Engineer: The binder covers a sheet face of the bacterial large ribosomal subunit protein uL18, along with neighbouring loops and part of a helix. It is a nanobody, numbered sequentially rather than by an antibody scheme.

Target: MPKDKNSQRLRNVRHARVRKKVEGSPEQPRLCVFRSLKSIYAQVIDDSQGHTLASASSRESAISGAKSTGKTNSANQVGKLIAERAVSNGVSKVVFDRGGYKYHGRVKALADGAREGGLTF

Starting binder: EVQLVESGGGLVQPGGSLTLSCAASGFTVSSLDMAWYRQAPGKKRELVAYIQKGGNILYMKSVKGRFTISRDNAKNSVYLQMNSLRAEDTAVYYCAADDDEYEKEYWGQGTLVTVSS

Folding the sequences together gives this model.
């Protein structure tokens, strides 16, 4: 049930090109991206339980304290970190939910890092 | 002409509750990512809670379980329910809207929350 969050519907105003409904499953959880101007965040979510299985952000000291140059490099590092944490929790396959963002820039960099870190999607 | 107007801030004792409201005009709150940020004196502005237009929600670790962000499309508003308030929650709270398509952020004026005996 509502777990009704499993039925999250993207509201499609101009929608055919921009948004597809994305649902994770227990076997293939959902990798979500949240992007602000300064930071990027990722979560791996088991939609059946509403639990976050792993999380990572560019604000963590391991990433923000590094001599990182540029937001794209930080996004790639977040991708590697979320993948490492997800794999440690037994997750190898995910459904990528780009959160309505276009697949380029920091969002693409995060996805690339997550694949390099061992996630399949 | 996008406007965000926060309200609901005030003085509250530790352990207390407040509800912050953010009334939006010039866009529908369901069409953009919405968020609450806060800035304590002498500190950087930090994300508190983020709700994507698709409904995914992110909370900062220190508020998870105590704060709830929600959206009311009928009133074109976003809320932050704050429970079990602590002294470290004292800050100016800002409502923000994030338009990814045009890479633009919109901010409210802020509302002060003071948690003190």
């Amino acid at each position: 049930m509502p777990k009704d969050k499993n039925s999250q519907r993207l509201r499609n105003v101009r929608h055919a090109r921009v948004r597809k409904k994305v649902e994770g499953s227990p076997e293939q959880p959902r990798l979500c991206v949240f992007r602000s101007l300064k930071s990027i965040y990722a979560q791996v979510i088991d939609d059946s339980q509403g639990h976050t299985l792993a999380s990572a952000s560019s604000r963590e000291s391991a990433i923000s304290g590094a001599k990182s140059t540029g937001k794209t490099n930080s996004a790639n590092q977040v991708g590697k970190l979320i993948a490492e944490r997800a794999v440690s929790n037994g997750v190898s396959k995910v459904v990528f939910d780009r959160g309505g963002y276009k697949y380029h820039g920091r969002v693409k960099a995060l996805a690339d890092g997550a694949r390099e870190g061992g996630l399949t999607f | 002409e996008v406007q965000l107007v926060e309200s609901g801030g005030g003085l509250v004792q530790p352990g207390g509750s407040l509800t912050l409201s953010c009334a939006a005009s010039g866009f529908t709150v369901s069409s953009l990512d919405m968020a609450w940020y806060r800035q304590a004196p002498g500190k950087k502005r930090e994300l508190v809670a983020y709700i994507q237009k698709g409904g995914n929600i992110l909370y900062m670790k220190s508020v998870k379980g105590r704060f709830t962000i929600s959206r009311d499309n009928a009133k074109n508003s976003v809320y932050l329910q704050m429970n079990s308030l602590r002294a470290e929650d004292t800050a100016v709270y800002y409502c923000a809207a994030d338009d990814d398509e045009y890479e633009k952020e919109y901010w409210g004026q802020g509302t002060l929350v003071t948690v003190s005996s």

How do they meet?

Analyst: Every structure and outcome here is computed, not measured. The binder's CDR2 lies across the sheet, with Y50, Q52, N56 and L58 gathered around target F34. From CDR1, D33 hydrogen bonds to target Y101, and from CDR3, D100 forms a salt bridge with target R35.

Engineer: Each design edits the incumbent, the best binder so far. How does S31->K stack up against the start?

Analyst: Roughly level in predicted binding, so the start stays. Neither serine nor lysine holds a lasting target contact from this CDR1 position. The pose shifts and adds contacts at target Y101 and L37, with no net benefit.

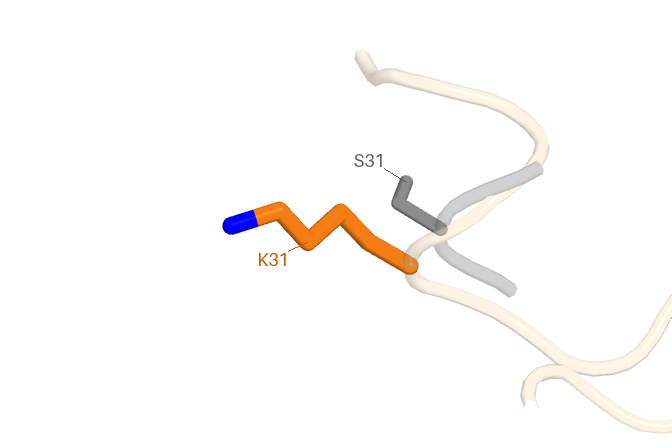
S31->K, old side chain gray and new orange; target residues, blue in other close-ups, are too distant to draw. In every panel, a dashed line is a polar contact in that particular model; the text counts only contacts that most of the models share.

Engineer: Does N56->I + E105->Y compromise recognition of the target?

Analyst: Yes, predicted recognition suffers. Binder N56 hydrogen bonds to target R30 and D97, while E105 in CDR3 rests against target L37. The variant cannot be placed reliably. Isoleucine's side chain cannot form those bonds, a plausible cost, but either edit could be responsible.

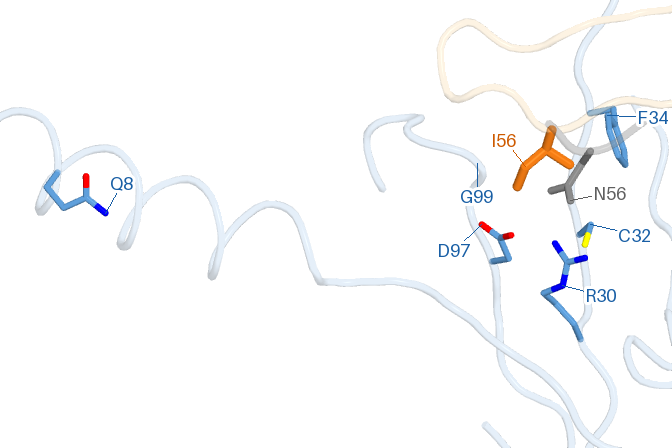
N56->I, with target R30, F34 and D97.

Engineer: Does Q52->S + E103->D favour binding or disfavour it?

Analyst: Disfavours it, in the prediction. Binder Q52 hydrogen bonds to the target's V33 backbone and Y101 and lies against F34 and G99, whereas E103 in CDR3 only grazes target L37. No dependable complex emerges. Serine may be too short, though the edits are not separated.

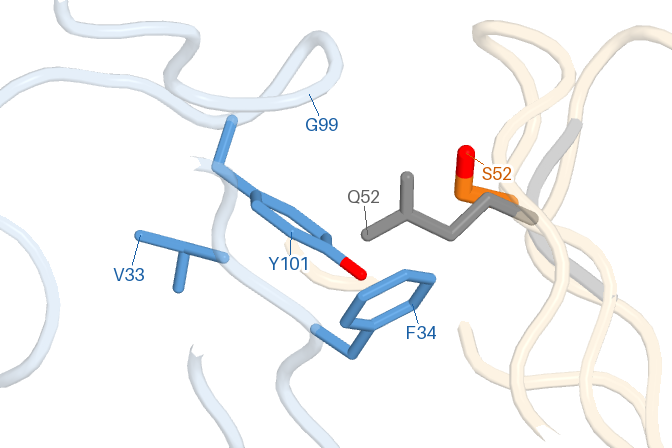
Q52->S, with target V33, F34, G99 and Y101.

Engineer: How does L58->F compare with the incumbent?

Analyst: Behind it on predicted binding. Leucine nestles against F34, Y41 and Q43 on the target's sheet, and with phenylalanine the binder's placement is uncertain. A larger, flat ring may fit that patch poorly.

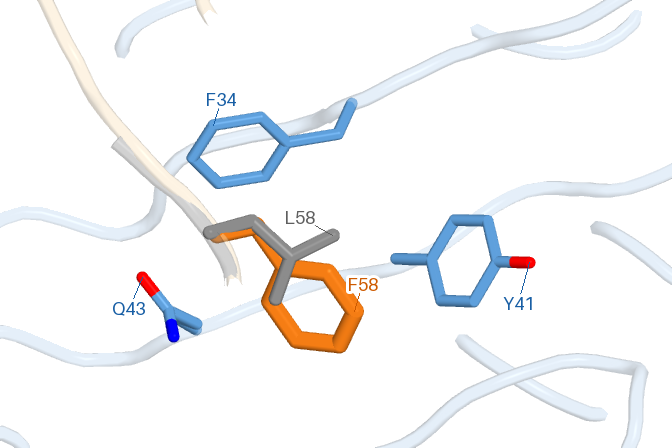
L58->F, with target F34, Y41 and Q43.

Engineer: Does L58->I compromise recognition?

Analyst: Yes, modelled recognition is poorer, with no trustworthy pose. Isoleucine matches leucine in size and greasiness but branches nearer the backbone, which suggests that the patch around target F34 and Y41 selects for shape.

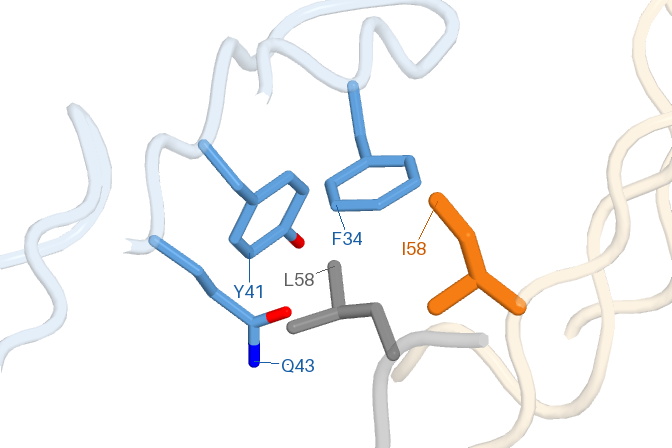
L58->I, with target F34, Y41 and Q43.

Engineer: Is binding favoured or disfavoured by Q52->V?

Analyst: Disfavoured, as computed, and the arrangement is unresolved. Valine has no amide to bond with the target's V33 backbone, and hydrophobic contact with target F34 presumably cannot compensate.

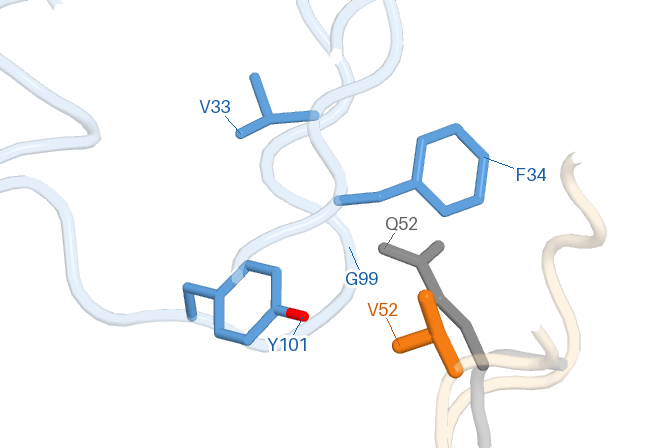
Q52->V, with target V33, F34, G99 and Y101.

Engineer: Where does Q52->R stand against the incumbent?

Analyst: Behind it in expected binding, with no reliable placement. Arginine can donate hydrogen bonds as glutamine does, but may be too long for the space by target V33 and F34. Its charge may also be unwelcome on this arginine-rich surface.

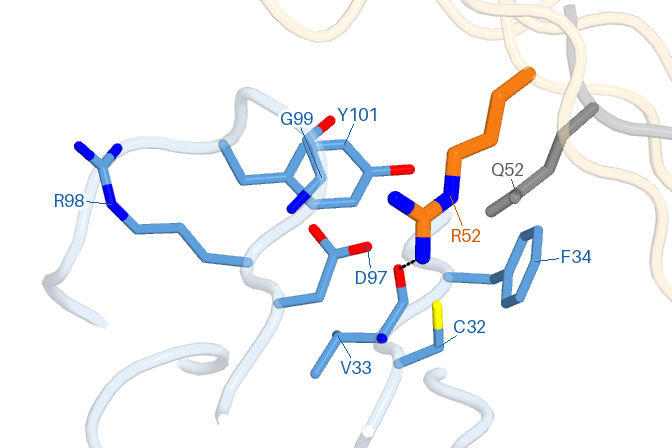
Q52->R, with target V33, F34, D97, R98 and Y101.

Engineer: Does Q52->N compromise recognition?

Analyst: No, predicted recognition improves greatly, and this becomes the incumbent. Asparagine keeps the bond to the target's V33 backbone and the contacts with F34 and G99, giving up the bond to Y101. The pose shifts: binder D33 and K53 now lie against target Y101, and binder G54 forms a backbone-to-backbone hydrogen bond with target G99. An amide one carbon shorter seems to let the surrounding loop settle closer.

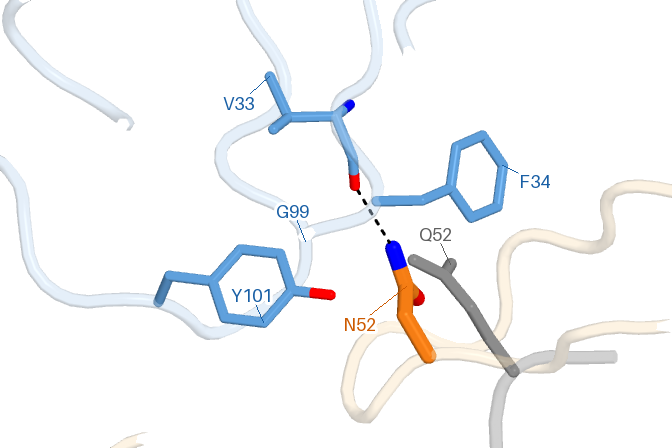
Q52->N, with target V33, F34, G99 and Y101.

Engineer: With N52 in the binder, does E103->I favour binding or disfavour it?

Analyst: It is predicted to disfavour it. Glutamate sits against target L37 in this incumbent, but isoleucine only brushes it, so the added hydrophobicity apparently buys nothing. The binder moves and its E105 gains a salt bridge to target K38, without rescuing the design.

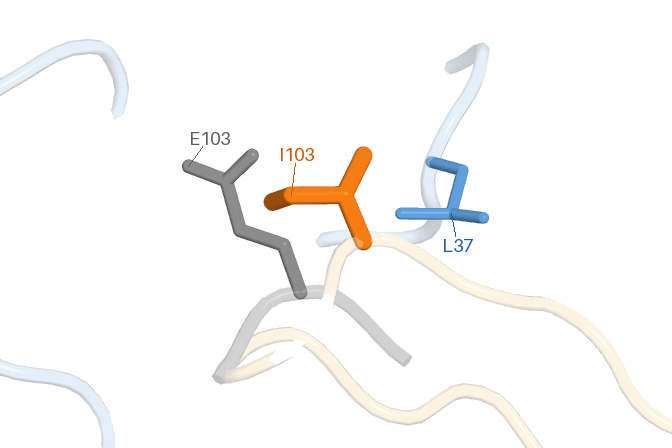
E103->I, with target L37.

Engineer: How does F27->W measure up?

Analyst: Far behind the incumbent on modelled binding. F27 in CDR1 leans on L10 of the target's helix, and the variant has no credible pose. The bulkier tryptophan may crowd that helix or distort CDR1.

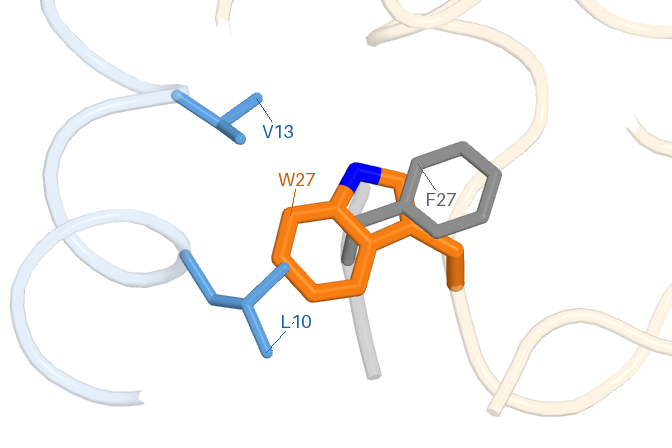
F27->W, with target L10 and V13.

Engineer: Is recognition compromised by N56->S?

Analyst: No, it is predicted to improve, and S56 joins N52 in the incumbent. Serine retains the hydrogen bonds to target R30 and D97 and the contact with F34, losing only the one with C32. A small hydroxyl may serve these charged partners with less crowding, though the contacts alone do not explain the gain.

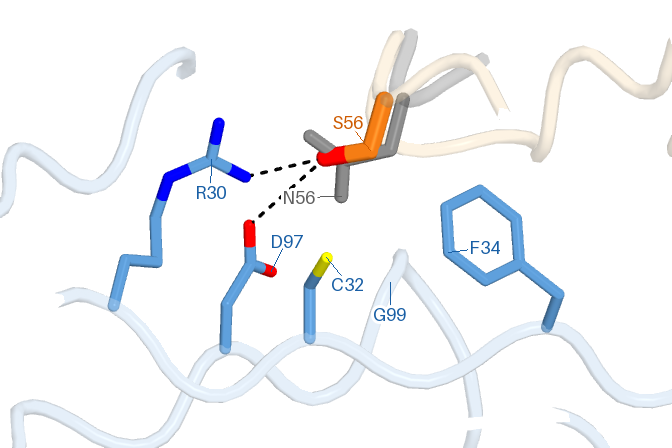
N56->S, with target R30, C32, F34 and D97.

Engineer: Does D33->I work for binding or against it?

Analyst: Strongly against, by prediction. Binder D33 both hydrogen bonds to target Y101 and presses against it; with isoleucine, no convincing complex forms. That tyrosine probably needs a polar partner here.

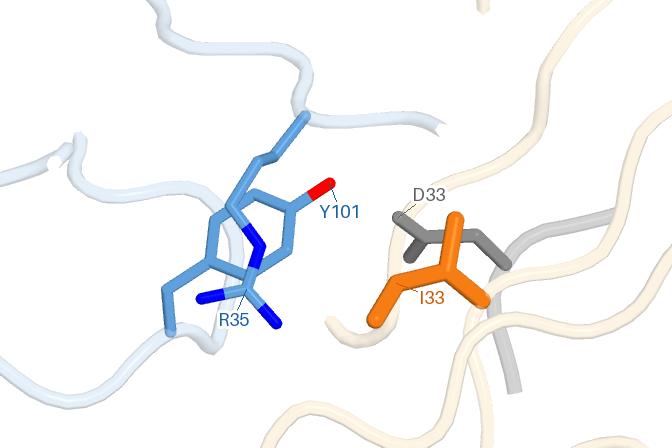
D33->I, with target R35 and Y101.

Engineer: How does I57->E + E105->D stack up?

Analyst: Behind the incumbent on computed binding. Position 57 in CDR2 still skims target F34 and Q43, and binder position 105 still meets target L37. These unchanged contacts neither explain the loss nor single out an edit.

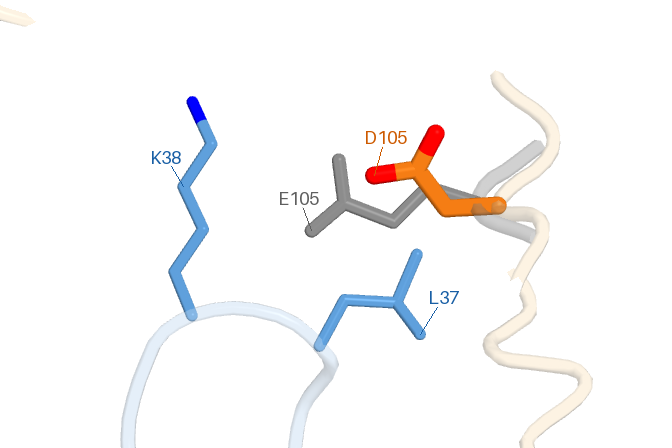
E105->D, with target L37 and K38.

Engineer: Does I57->T compromise recognition?

Analyst: Yes, predicted recognition declines. Both residues make only glancing contact with target F34 and Q43, so the interface offers no clear cause. Isoleucine might help support the binder's own CDR2.

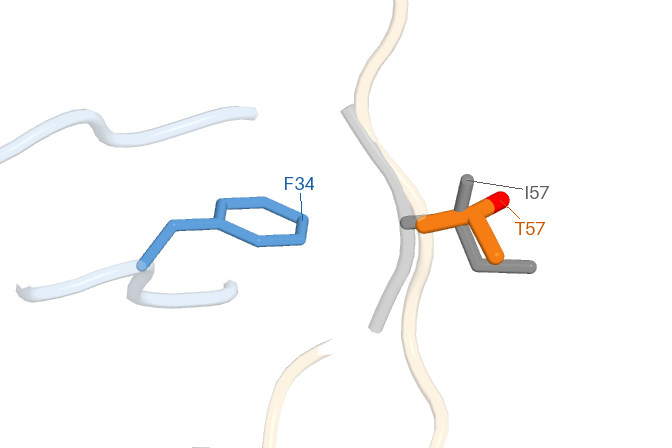
I57->T, with target F34 and the old binder laid onto the new pose.

Engineer: Does N52->L favour binding or disfavour it?

Analyst: Heavily disfavours it in the prediction, leaving the pose undetermined. Leucine resembles asparagine in outline, but its side chain cannot hydrogen bond to the target's V33 backbone. Filling the space beside target F34 appears insufficient.

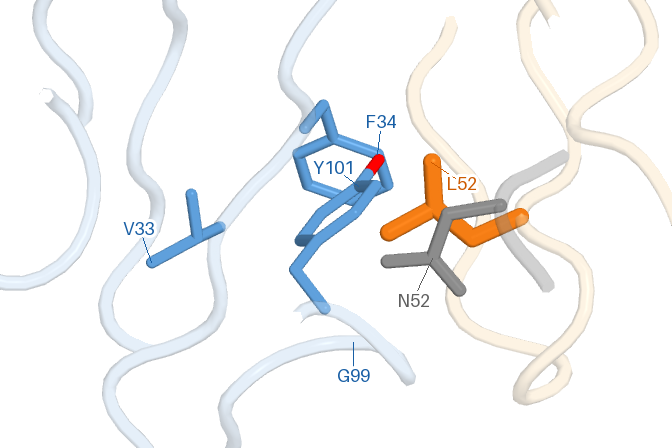
N52->L laid onto the earlier design's pose, with target V33, F34, G99 and Y101.

Engineer: How does E103->I fare against the incumbent that carries S56?

Analyst: Behind it, as modelled. This time glutamate and isoleucine both merely graze target L37, leaving the loss unexplained. An acidic residue may simply suit this basic target better.

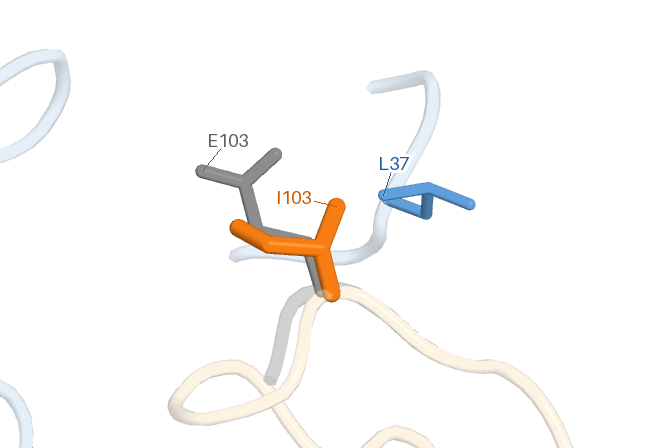
E103->I, with target L37 and the old binder laid onto the new pose.

Engineer: Does L58->H + E105->F compromise recognition?

Analyst: Yes, predicted recognition falls sharply. Binder L58 fits against target F34, Y41 and Q43, and binder E105 against target L37, but the variant has no dependable placement. A poor fit for histidine would agree with the other edits at 58, although E105->F could contribute too.

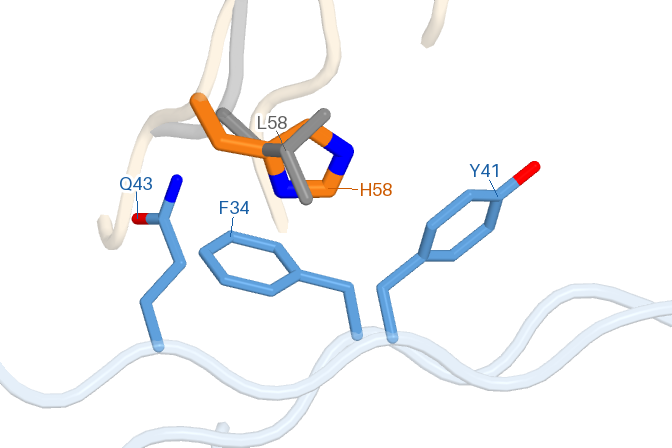
L58->H laid onto the earlier design's pose, with target F34, Y41 and Q43.

Engineer: Is binding favoured or disfavoured by G54->M + D100->G?

Analyst: Favoured, as computed, and both edits enter the incumbent. In CDR2, methionine trades glycine's backbone hydrogen bond for packing against target R19, G99 and G100. In CDR3, the new glycine loses the salt bridge to target R35 and scarcely reaches it. Binder N52 also stops resting on target G99. The flexible methionine's added surface may outweigh these losses, but neither edit appears alone, so neither can take the credit.

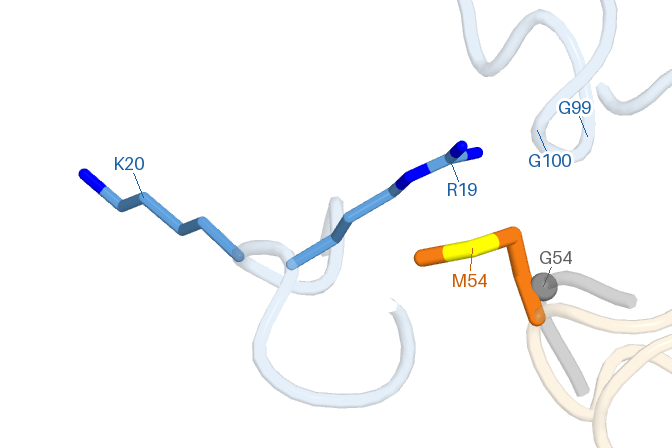
G54->M, with target R19, K20, G99 and G100 and the old binder laid onto the new pose.

Engineer: How does N52->S + Y102->S compare with the incumbent?

Analyst: Far behind in predicted binding, with no reliable structure. Binder N52 bonds to the target's V33 backbone and meets F34. Y102 in CDR3 lies along N6 and R9 of the target's helix, hydrogen bonding to R9. Serine may fall short at either site, and the effects cannot be separated.

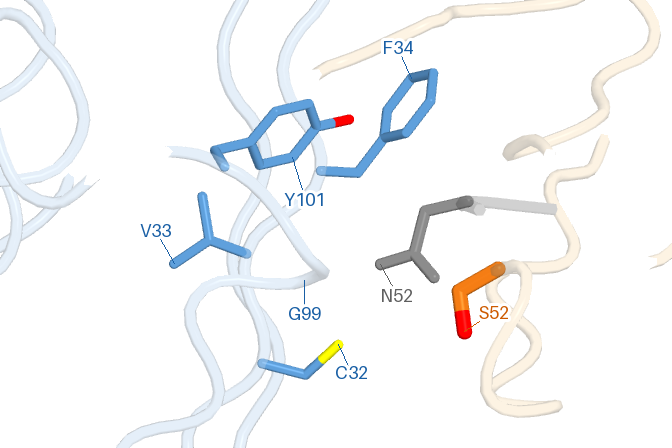
N52->S, with target C32, V33, F34, G99 and Y101.

Engineer: Which design is best overall?

Analyst: The one with Q52->N + G54->M + N56->S + D100->G. Its predicted binding is far better than the start's, and its interface is modelled with confidence.

Final binder: EVQLVESGGGLVQPGGSLTLSCAASGFTVSSLDMAWYRQAPGKKRELVAYINKMGSILYMKSVKGRFTISRDNAKNSVYLQMNSLRAEDTAVYYCAADDGEYEKEYWGQGTLVTVSS

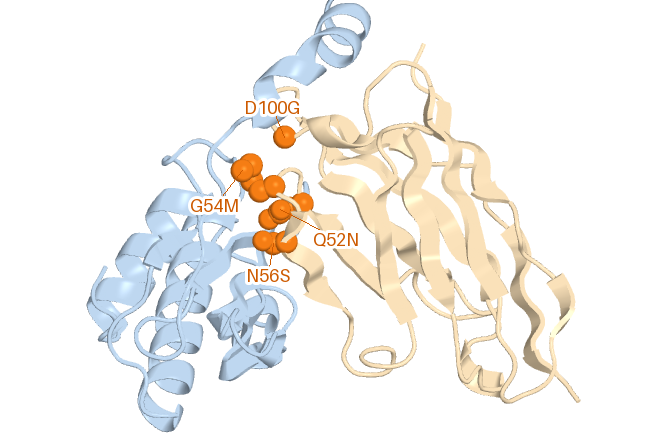
The final complex, target pale blue and binder pale orange, with side chains that differ from the start as orange spheres.

Engineer: What does this target want from a binder?

Analyst: The predictions favour a CDR2 fitted closely around target F34. That means asparagine's short amide at 52 for the target's V33 backbone, a small polar serine at 56 facing target R30, and leucine at 58 against target F34, Y41 and Q43. Methionine at binder position 54 and glycine at 100 are supported only as a pair.

Outside CDR2, they favour keeping binder D33 against target Y101 and binder F27 against target L10. Binder D99 and E101 form salt bridges with target R9, and binder Y102 also engages it, though none is edited alone.

They argue against hydrophobic, very small or long charged side chains at 52, a ring or early branching at 58, isoleucine at 33 and tryptophan at 27. Even binder I57 and E103 are better retained, since a light contact does not make a residue free to change.